# A nanobody against an integrase DNA-binding domain from Rickettsia felis

A site assembled from strands, loops and a helix poses a mixed chemical problem. Charged side chains, hydrophobic patches and exposed backbone lie close together, and a binder must compensate for the water it displaces from each polar group. Here the site belonged to an integrase DNA-binding domain-containing protein from Rickettsia felis.

Target sequence: MRKQPLYFNFTKNNLLKIEPPREKRTLYKDTKEKGLVLIVSYGGSKTFYLAQMVKDEYKRIKLGRFPDLPVEEARLMSTPVEK

Starting nanobody: QVQLAETGGGLVQPGGARTLSCAASESSFKIPIMGWYRQAPGKPRELVAEIFLYGSTDYGDSLKGRFTISRDNAANTVNLQMNNLAPEDTALYYCNAIEVLRRRVRNYWGQGTQVTVSS

The predicted pose of the binder on its target:
């Protein structure tokens, strides 16, 4: 499969398969962890972000670069605190 | 609460070098993101360098090659090596640390350390 859907389960293998985009950077969303986003640049770098609403603004905060930051750690940063 | 202690600022001649250091105290875990920003008078604060827990780095556009960021995760210390300094590098340099855990984002800033490159 040459292209990943924009919304899929972030596994190491699935993220490794993502090819650099031809035009603009591509944003992918994890099905397992809401708010966990991966942005892939022209150069092929893959960077995790936490996307969330803060005071009525959608904001993304950079978490780290795949594969240096493991998916499990990125998900832990992105999982809401349980009550 | 994370507190940041910056050292290494001061007066430097053009072409000179300087190392800034920042130590983070009182963290219950390793801090995922640490870095340096700078602000010259009348200008917005800008990214100089940031380093992530597992060693990847990002630099401000015009700063790569002259500046090198490194960190010691055991000590929660981040260092910025600055080489070939020029008057345009004169600024107040701020250490930054960002805790991200369970969607909680806490952004910490040092008080700033002045670097002045004499003309």
């Amino acid at each position: 499969m040459r292209k990943q859907p924009l919304y899929f389960n972030f596994t190491k293998n699935n993220l490794l398969k993502i090819e650099p985009p031809r035009e603009k950077r591509t944003l992918y969303k994890d099905t397992k962890e809401k708010g966990l986003v991966l942005i892939v640049s022209y150069g092929g770098s893959k960077t995790f972000y936490l996307a969330q609403m803060v005071k009525d603004e959608y904001k993304r905060i950079k978490l780290g670069r795949f594969p240096d930051l493991p998916v499990e750690e990125a998900r832990l940063m992105s999982t809401p605190v349980e009550k | 609460q994370v507190q940041l202690a910056e050292t290494g600022g001061g007066l430097v001649q053009p072409g000179g070098a300087r190392t800034l250091s920042c130590a983070a105290s009182e963290s219950s875990f390793k801090i995922p993101i640490m870095g340096w920003y700078r602000q010259a008078p009348g200008k917005p604060r800008e990214l100089v360098a940031e380093i992530f827990l597992y060693g990847s780095t990002d630099y401000g556009d015009s700063l790569k090659g002259r500046f090198t960021i490194s960190r010691d995760n055991a000590a929660n210390t981040v260092n910025l090596q600055m080489n070939n300094l020029a008057p345009e590098d004169t600024a107040l340099y701020y250490c930054n640390a960002i805790e991200v855990l369970r969607r909680r984002v806490r952004n910490y800033w040092g008080q700033g350390t002045q670097v002045t490159v004499s003309s």

All structures and outcomes were computed, and no experiment supported these predictions of interface quality. Numbering ran sequentially along each chain, without an antibody scheme. Each round modified the best design so far, and mutations were carried forward only when the design improved.

## CDR1 and CDR3 around the target's Met77

Round 1 changed proline 32 to asparagine in CDR1 and isoleucine 98 to valine in CDR3. The starting nanobody had no reliable placement, so their original contacts were unknown. Predicted binding was stronger, and both mutations were kept. Asn32 rested against the target's Met77, while Val98 grazed its Ile61. Replacing proline may have freed the loop, but neither mutation was tested alone.

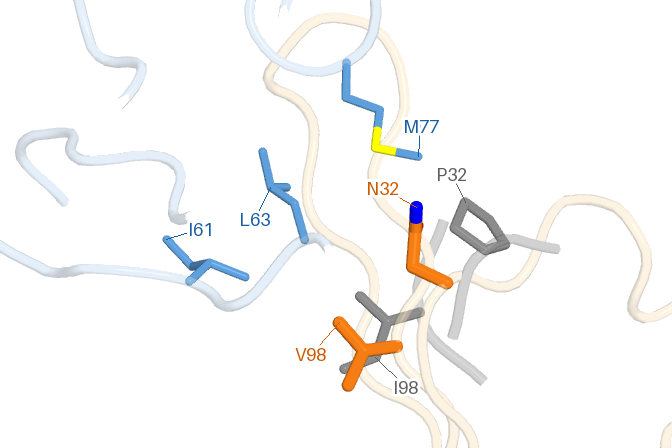
Proline 32 to asparagine and isoleucine 98 to valine near target Ile61, Leu63 and Met77, with old side chains gray, new ones orange and target residues blue. Throughout, dashed lines are the polar contacts of just the one model drawn; the text follows the consensus of the predictions, so the two can differ.

Round 2 changed leucine 101 to tyrosine in CDR3, where leucine only brushed the target's Met77. The predicted effect was positive, and tyrosine stayed. Its own contact was just as faint, but the binder's Val100 now lay against that methionine, suggesting an indirect effect on the loop.

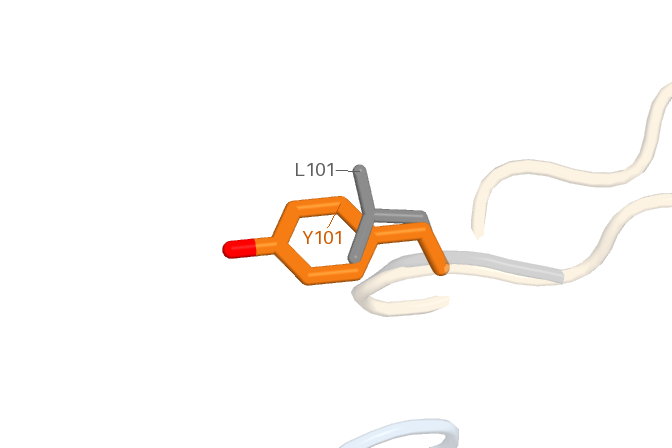
Leucine 101 to tyrosine, with no target residue near enough to draw.

Round 3 changed arginine 102 to methionine. This CDR3 arginine lay along target Leu76, Thr79, Pro80 and Val81, hydrogen-bonded to the backbone of Thr79 and Pro80, and paired its own backbone with that of Met77. Predicted binding was far weaker, and the nanobody could no longer be placed reliably. Methionine's side chain is long but donates no hydrogen bonds, which probably mattered.

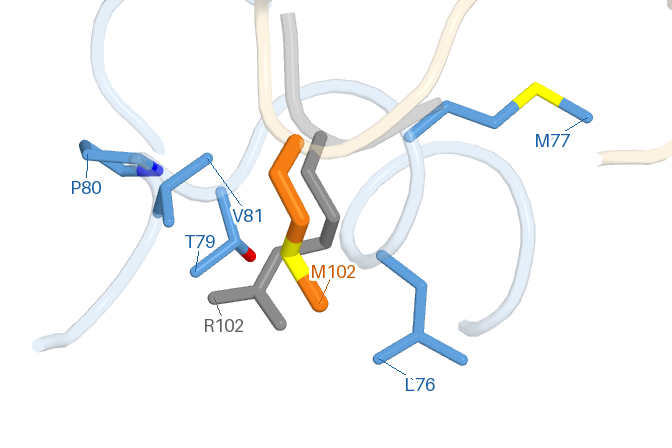
Arginine 102 to methionine beside target Leu76, Met77, Thr79, Pro80 and Val81.

## Around the target strand from Ile61 to Arg65

Round 4 changed serine 56 to asparagine in CDR2. Serine touched the target's Arg65 and hydrogen-bonded to its Asp68. The predicted effect was strongly negative, leaving no dependable model of the complex. The longer amide may have been unable to adopt the small hydroxyl's geometry.

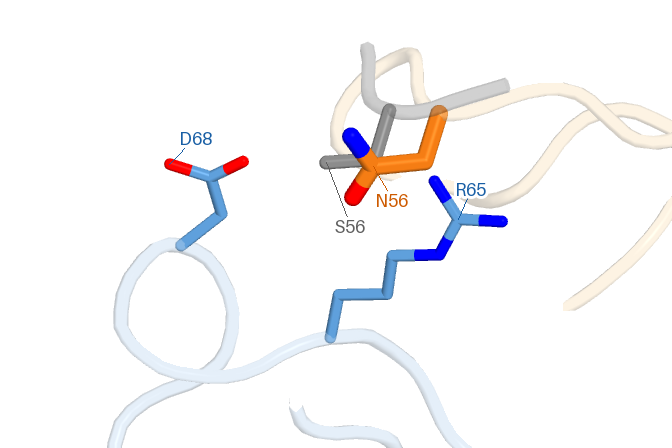
Serine 56 to asparagine beside target Arg65 and Asp68.

Round 5 combined valine 98 to arginine with tyrosine 101 to leucine. The old residues skimmed target Ile61 and Met77, respectively. Predicted binding weakened. Arg98 scarcely reached target Ile61 and Lys62, while target Leu76 gained contact with Leu101 and a backbone hydrogen bond with the binder's Arg102. These gains did not explain the decline, though undoing round 2 may have contributed.

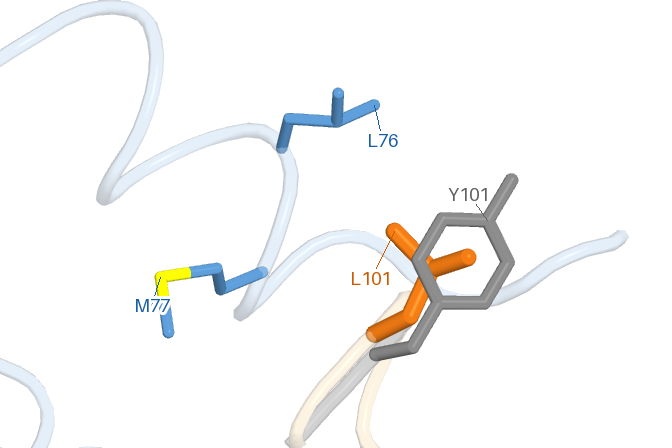
Tyrosine 101 to leucine near target Leu76 and Met77.

Round 6 changed isoleucine 33 to serine in CDR1, where isoleucine leaned on the target's Lys62. Predicted binding strengthened, and serine was retained despite making no lasting contact. The binder's Asn32 gained a hydrogen bond to the target's Leu63 backbone, its Tyr54 met target Pro70, and its Thr57 backbone bonded to target Arg65. Binder Glu50 lost its packing against Lys62, and binder Ser56 its bond to target Asp68. Removing bulk probably let the neighboring loops settle differently.

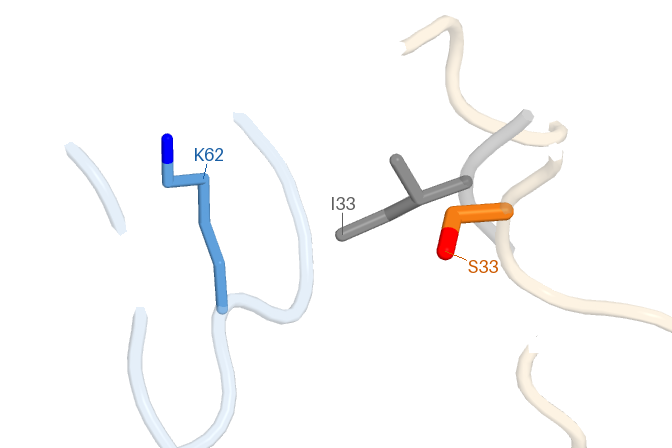
Isoleucine 33 to serine beside target Lys62.

Round 7 paired serine 56 to tryptophan with aspartate 58 to glutamate in CDR2. Serine touched target Arg65, and aspartate formed salt bridges with target Lys62 and Arg65. The predicted effect was negative. Trp56 spread over target Thr47, Lys62, Gly64 and Arg65, but Glu58 bridged only to Lys62, and the binder's Thr57 lost its bond to Arg65. The added surface apparently could not repay the disturbed polar network.

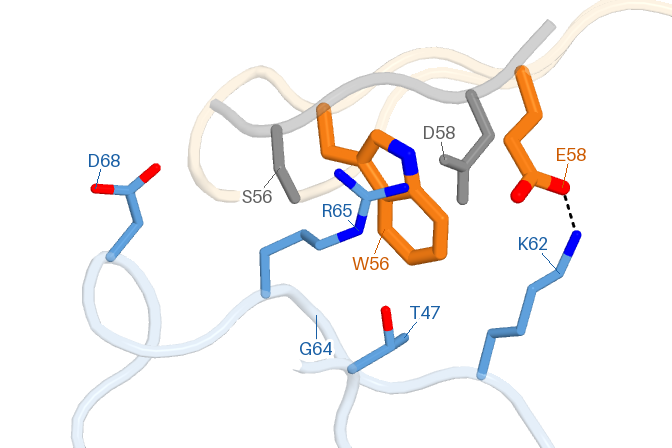
Serine 56 to tryptophan and aspartate 58 to glutamate near target Thr47, Lys62, Gly64 and Arg65.

Round 8 changed valine 105 to leucine, at a CDR3 position resting on the target's Ile61. Weaker binding was predicted. Leucine preserved that contact, but the binder's Arg103 lost a hydrogen bond to target Gln52, suggesting that the longer side chain nudged its neighbor.

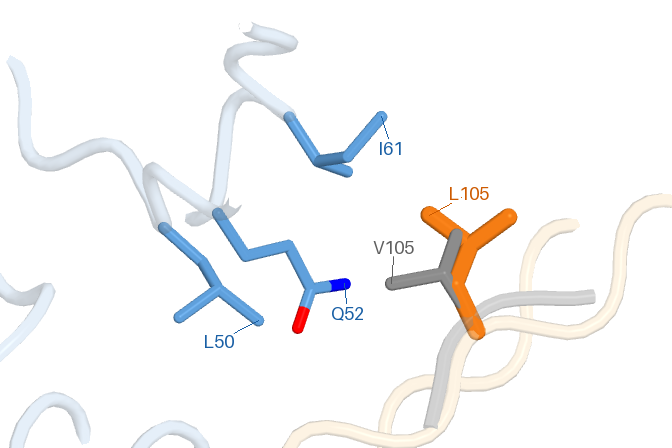
Valine 105 to leucine near target Leu50, Gln52 and Ile61.

## The target's C-terminal loop and the surface facing CDR1

Round 9 changed arginine 102 to leucine and arginine 104 to valine. The former gripped the target between Leu76 and Val81, whereas the latter merely grazed Val81. The predicted effect was sharply negative. Leu102 touched only Val81, Val104 had no stable partner, and the binder's Arg103 lost a bond to target Gln52. Losing the hydrogen bonds at position 102 was a plausible cause, though not isolated here.

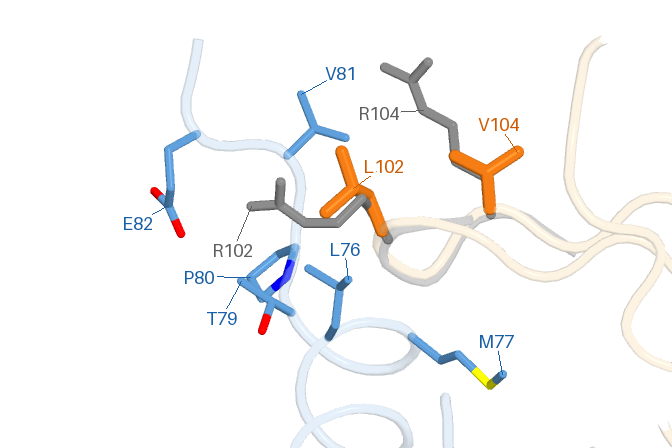
Arginine 102 to leucine and arginine 104 to valine near target Leu76, Met77 and Thr79 through Glu82.

Round 10 combined lysine 30 to proline in CDR1 with arginine 104 to tyrosine. Lysine had no persistent contact, and arginine brushed target Val81. Predicted binding was stronger, so both mutations were carried forward. Neither new residue engaged the target steadily. The binder's Ser56 gained a hydrogen bond to the target's Arg65 backbone, while its Val100 left target Leu63. Altered loop shape or reduced positive charge might have helped, but the contacts did not settle this.

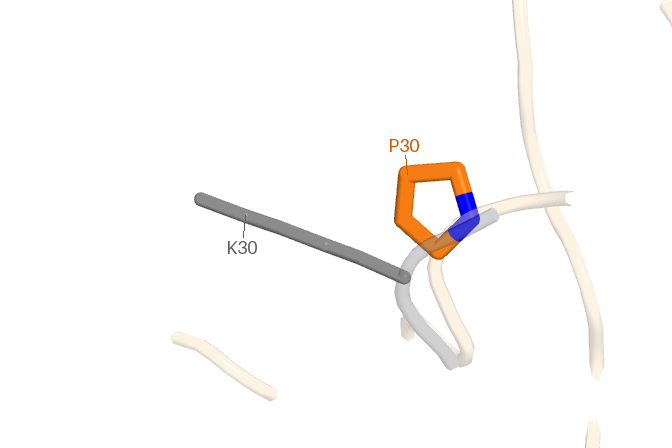
Lysine 30 to proline, with no target residue close enough to show.

Round 11 changed asparagine 32 to tryptophan. Asparagine hydrogen-bonded to the target's Leu63 backbone and touched its Met77. The predicted effect was negative. Tryptophan nevertheless kept the bond and contacted target Leu63, Leu69 and Met77. The contacts offered no explanation, although the large ring may have been awkward to accommodate.

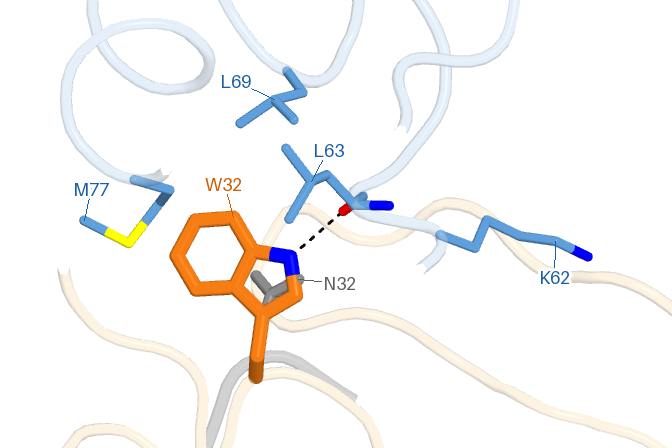
Asparagine 32 to tryptophan among target Lys62, Leu63, Leu69 and Met77.

Round 12 changed arginine 103 to glutamate in CDR3. Arginine nestled against target Leu50, Ser78, Thr79 and Pro80, hydrogen-bonding with Gln52 and the backbone of Lys34, Ala51 and Met77. Predicted binding became much weaker. Glutamate retained the bonds made through its own backbone but lost the side-chain bonds to Lys34, Ala51 and Gln52. A carboxylate cannot donate hydrogen bonds to carbonyl oxygens, which probably made it a poor match.

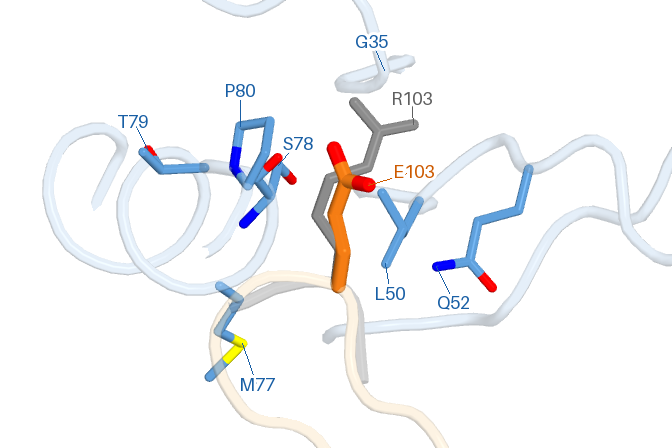
Arginine 103 to glutamate near target Leu50, Gln52 and Met77 through Pro80.

Round 13 changed arginine 102 to serine, at the position spanning target Leu76 to Val81. The mutation had a negative predicted effect. Serine preserved bonds to the target backbone at Met77 and Thr79, but lost the Pro80 bond and the surrounding packing. This partial hydrogen bonding may explain why it fared less badly than the designs with methionine or leucine here.

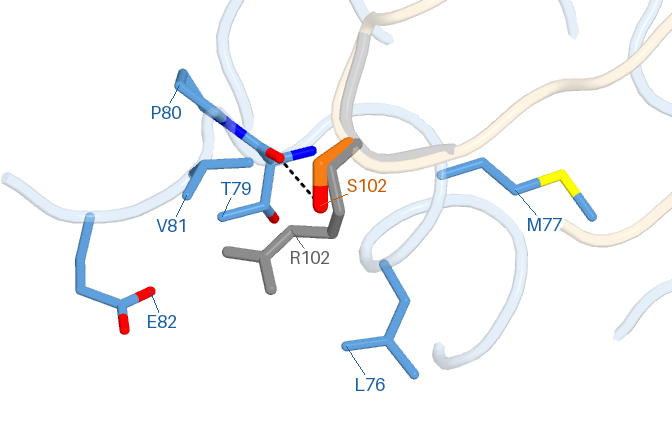
Arginine 102 to serine beside target Leu76, Met77 and Thr79 through Glu82.

## Aromatic and polar contacts across the interface

Round 14 changed phenylalanine 52 to leucine and serine 56 to arginine in CDR2. The ring covered target Lys62, Leu63 and Gly64, and serine bonded to the target's Arg65 backbone. Far weaker binding was predicted. Leu52 reached only Lys62, Arg56 touched Arg65 without the bond, and the binder's Tyr54 lost its contact with target Pro70 and bond to Glu73. Reduced coverage and repulsion between arginines could both have contributed.

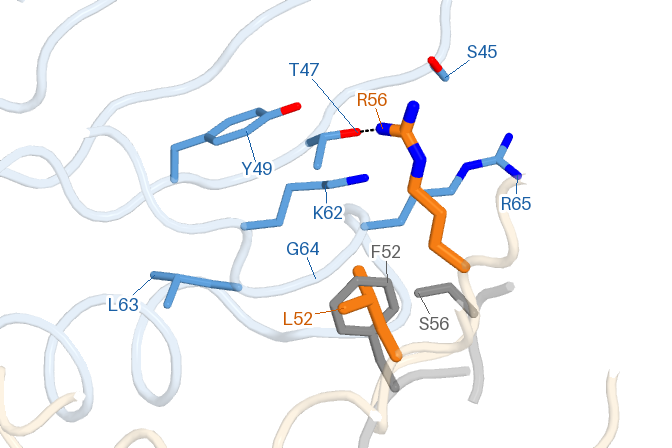
Phenylalanine 52 to leucine and serine 56 to arginine along target Lys62 through Arg65.

Round 15 joined asparagine 32 to glycine with glutamate 50 to glutamine. Asparagine engaged target Leu63 and Met77, while the CDR2 glutamate formed a salt bridge with target Lys62. The predicted effect was large and negative. Neither replacement held a contact, consistent with removing a side chain at one position and a charge at the other.

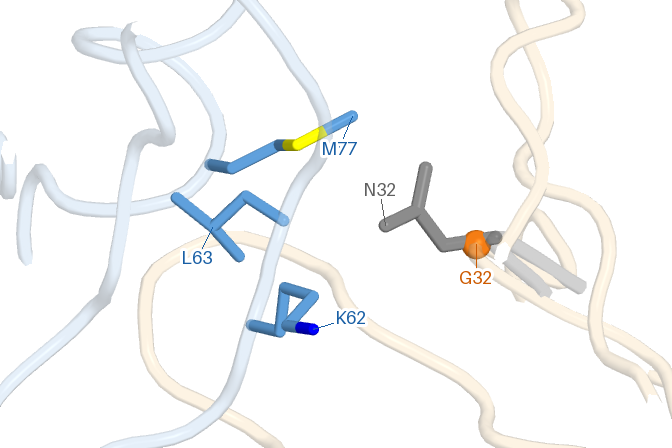
Asparagine 32 to glycine near target Lys62, Leu63 and Met77.

Round 16 changed asparagine 32 to leucine, replacing the amide beside target Leu63 and Met77. Predicted binding was weaker. Leucine touched both but lacked the hydrogen bond to Leu63, and the binder's Ser56 lost its bond to target Arg65. Similar size without polarity seemed insufficient.

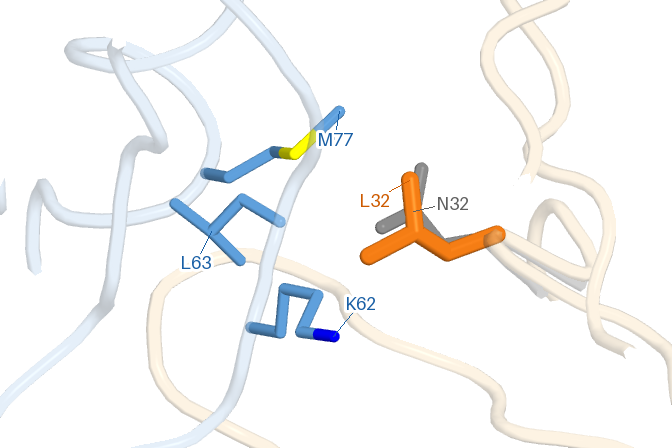
Asparagine 32 to leucine near target Lys62, Leu63 and Met77.

Round 17 combined phenylalanine 52 to leucine with tyrosine 54 to arginine. Phenylalanine covered target Lys62 through Gly64, while tyrosine lay along Asp68 through Pro70 and hydrogen-bonded to Glu73 on the target. The predicted effect was negative. Arg54 gained a salt bridge with Glu73 and a bond to the Asp68 backbone but left Pro70, and Leu52 left Leu63. The binder's Ser56, Thr57 and Asp58 lost their polar links to target Arg65, perhaps outweighing the gains.

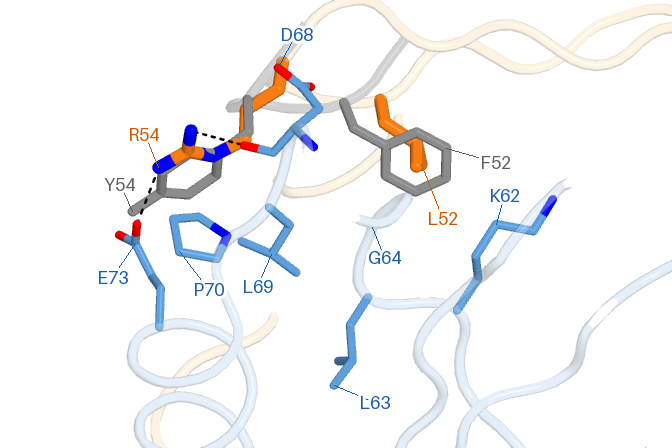
Tyrosine 54 to arginine and phenylalanine 52 to leucine near target Lys62 through Gly64, Asp68 through Pro70, and Glu73.

Round 18 changed glutamate 50 to leucine and arginine 103 to lysine. Glutamate paired with target Lys62, and the arginine side chain bonded to target Lys34, Ala51 and Gln52. Predicted binding weakened. Leu50 had no steady partner, and Lys103 lost those side-chain bonds. Positive charge alone seemed unable to replace arginine's planar array of donors, although the missing salt bridge could also explain the outcome.

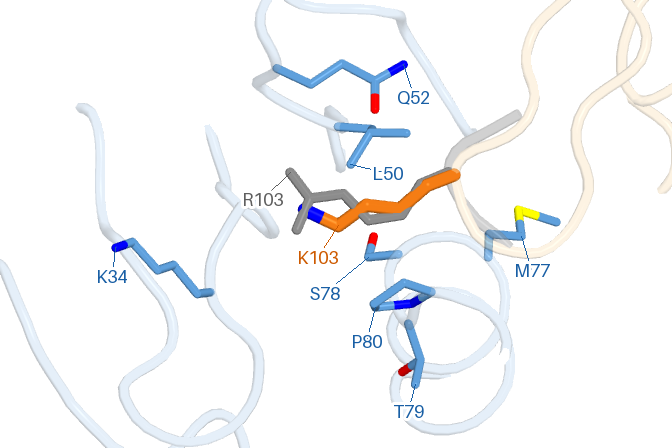
Arginine 103 to lysine near target Lys34, Leu50, Gln52 and Met77 through Pro80.

## The interface as a whole

The best design emerged from round 10, with far stronger predicted binding than the start and a confidently modelled interface. Its substituted residues were Pro30, Asn32, Ser33, Val98, Tyr101 and Tyr104.

Final nanobody: QVQLAETGGGLVQPGGARTLSCAASESSFPINSMGWYRQAPGKPRELVAEIFLYGSTDYGDSLKGRFTISRDNAANTVNLQMNNLAPEDTALYYCNAVEVYRRYVRNYWGQGTQVTVSS

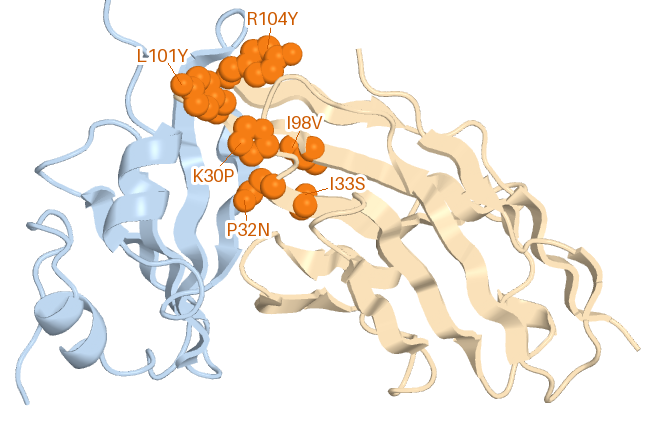
The whole final complex, with the target pale blue, the binder pale orange and side chains differing from the start as orange spheres.

The predictions favored arginines at binder positions 102 and 103, offering both reach and hydrogen-bond donors to the target's backbone. In CDR2, they favored acidic Glu50 and Asp58 opposite the target's Lys62 and Arg65, aromatic Phe52 and Tyr54 over the strand and following loop, and a small Ser56 beside the backbone bond from Thr57. Much of that CDR2 evidence came from paired mutations. The binder's compact, polar Asn32 suited the target's Leu63 backbone, while its Val100 and Val105 supplied modest hydrophobic contacts with target Met77 and Ile61.

The predictions disfavored bulk at binder positions 32, 33, 56 and 105, loss of the salt bridges, and replacement of either anchoring arginine. They generally favored preserving the polar network over adding contact area.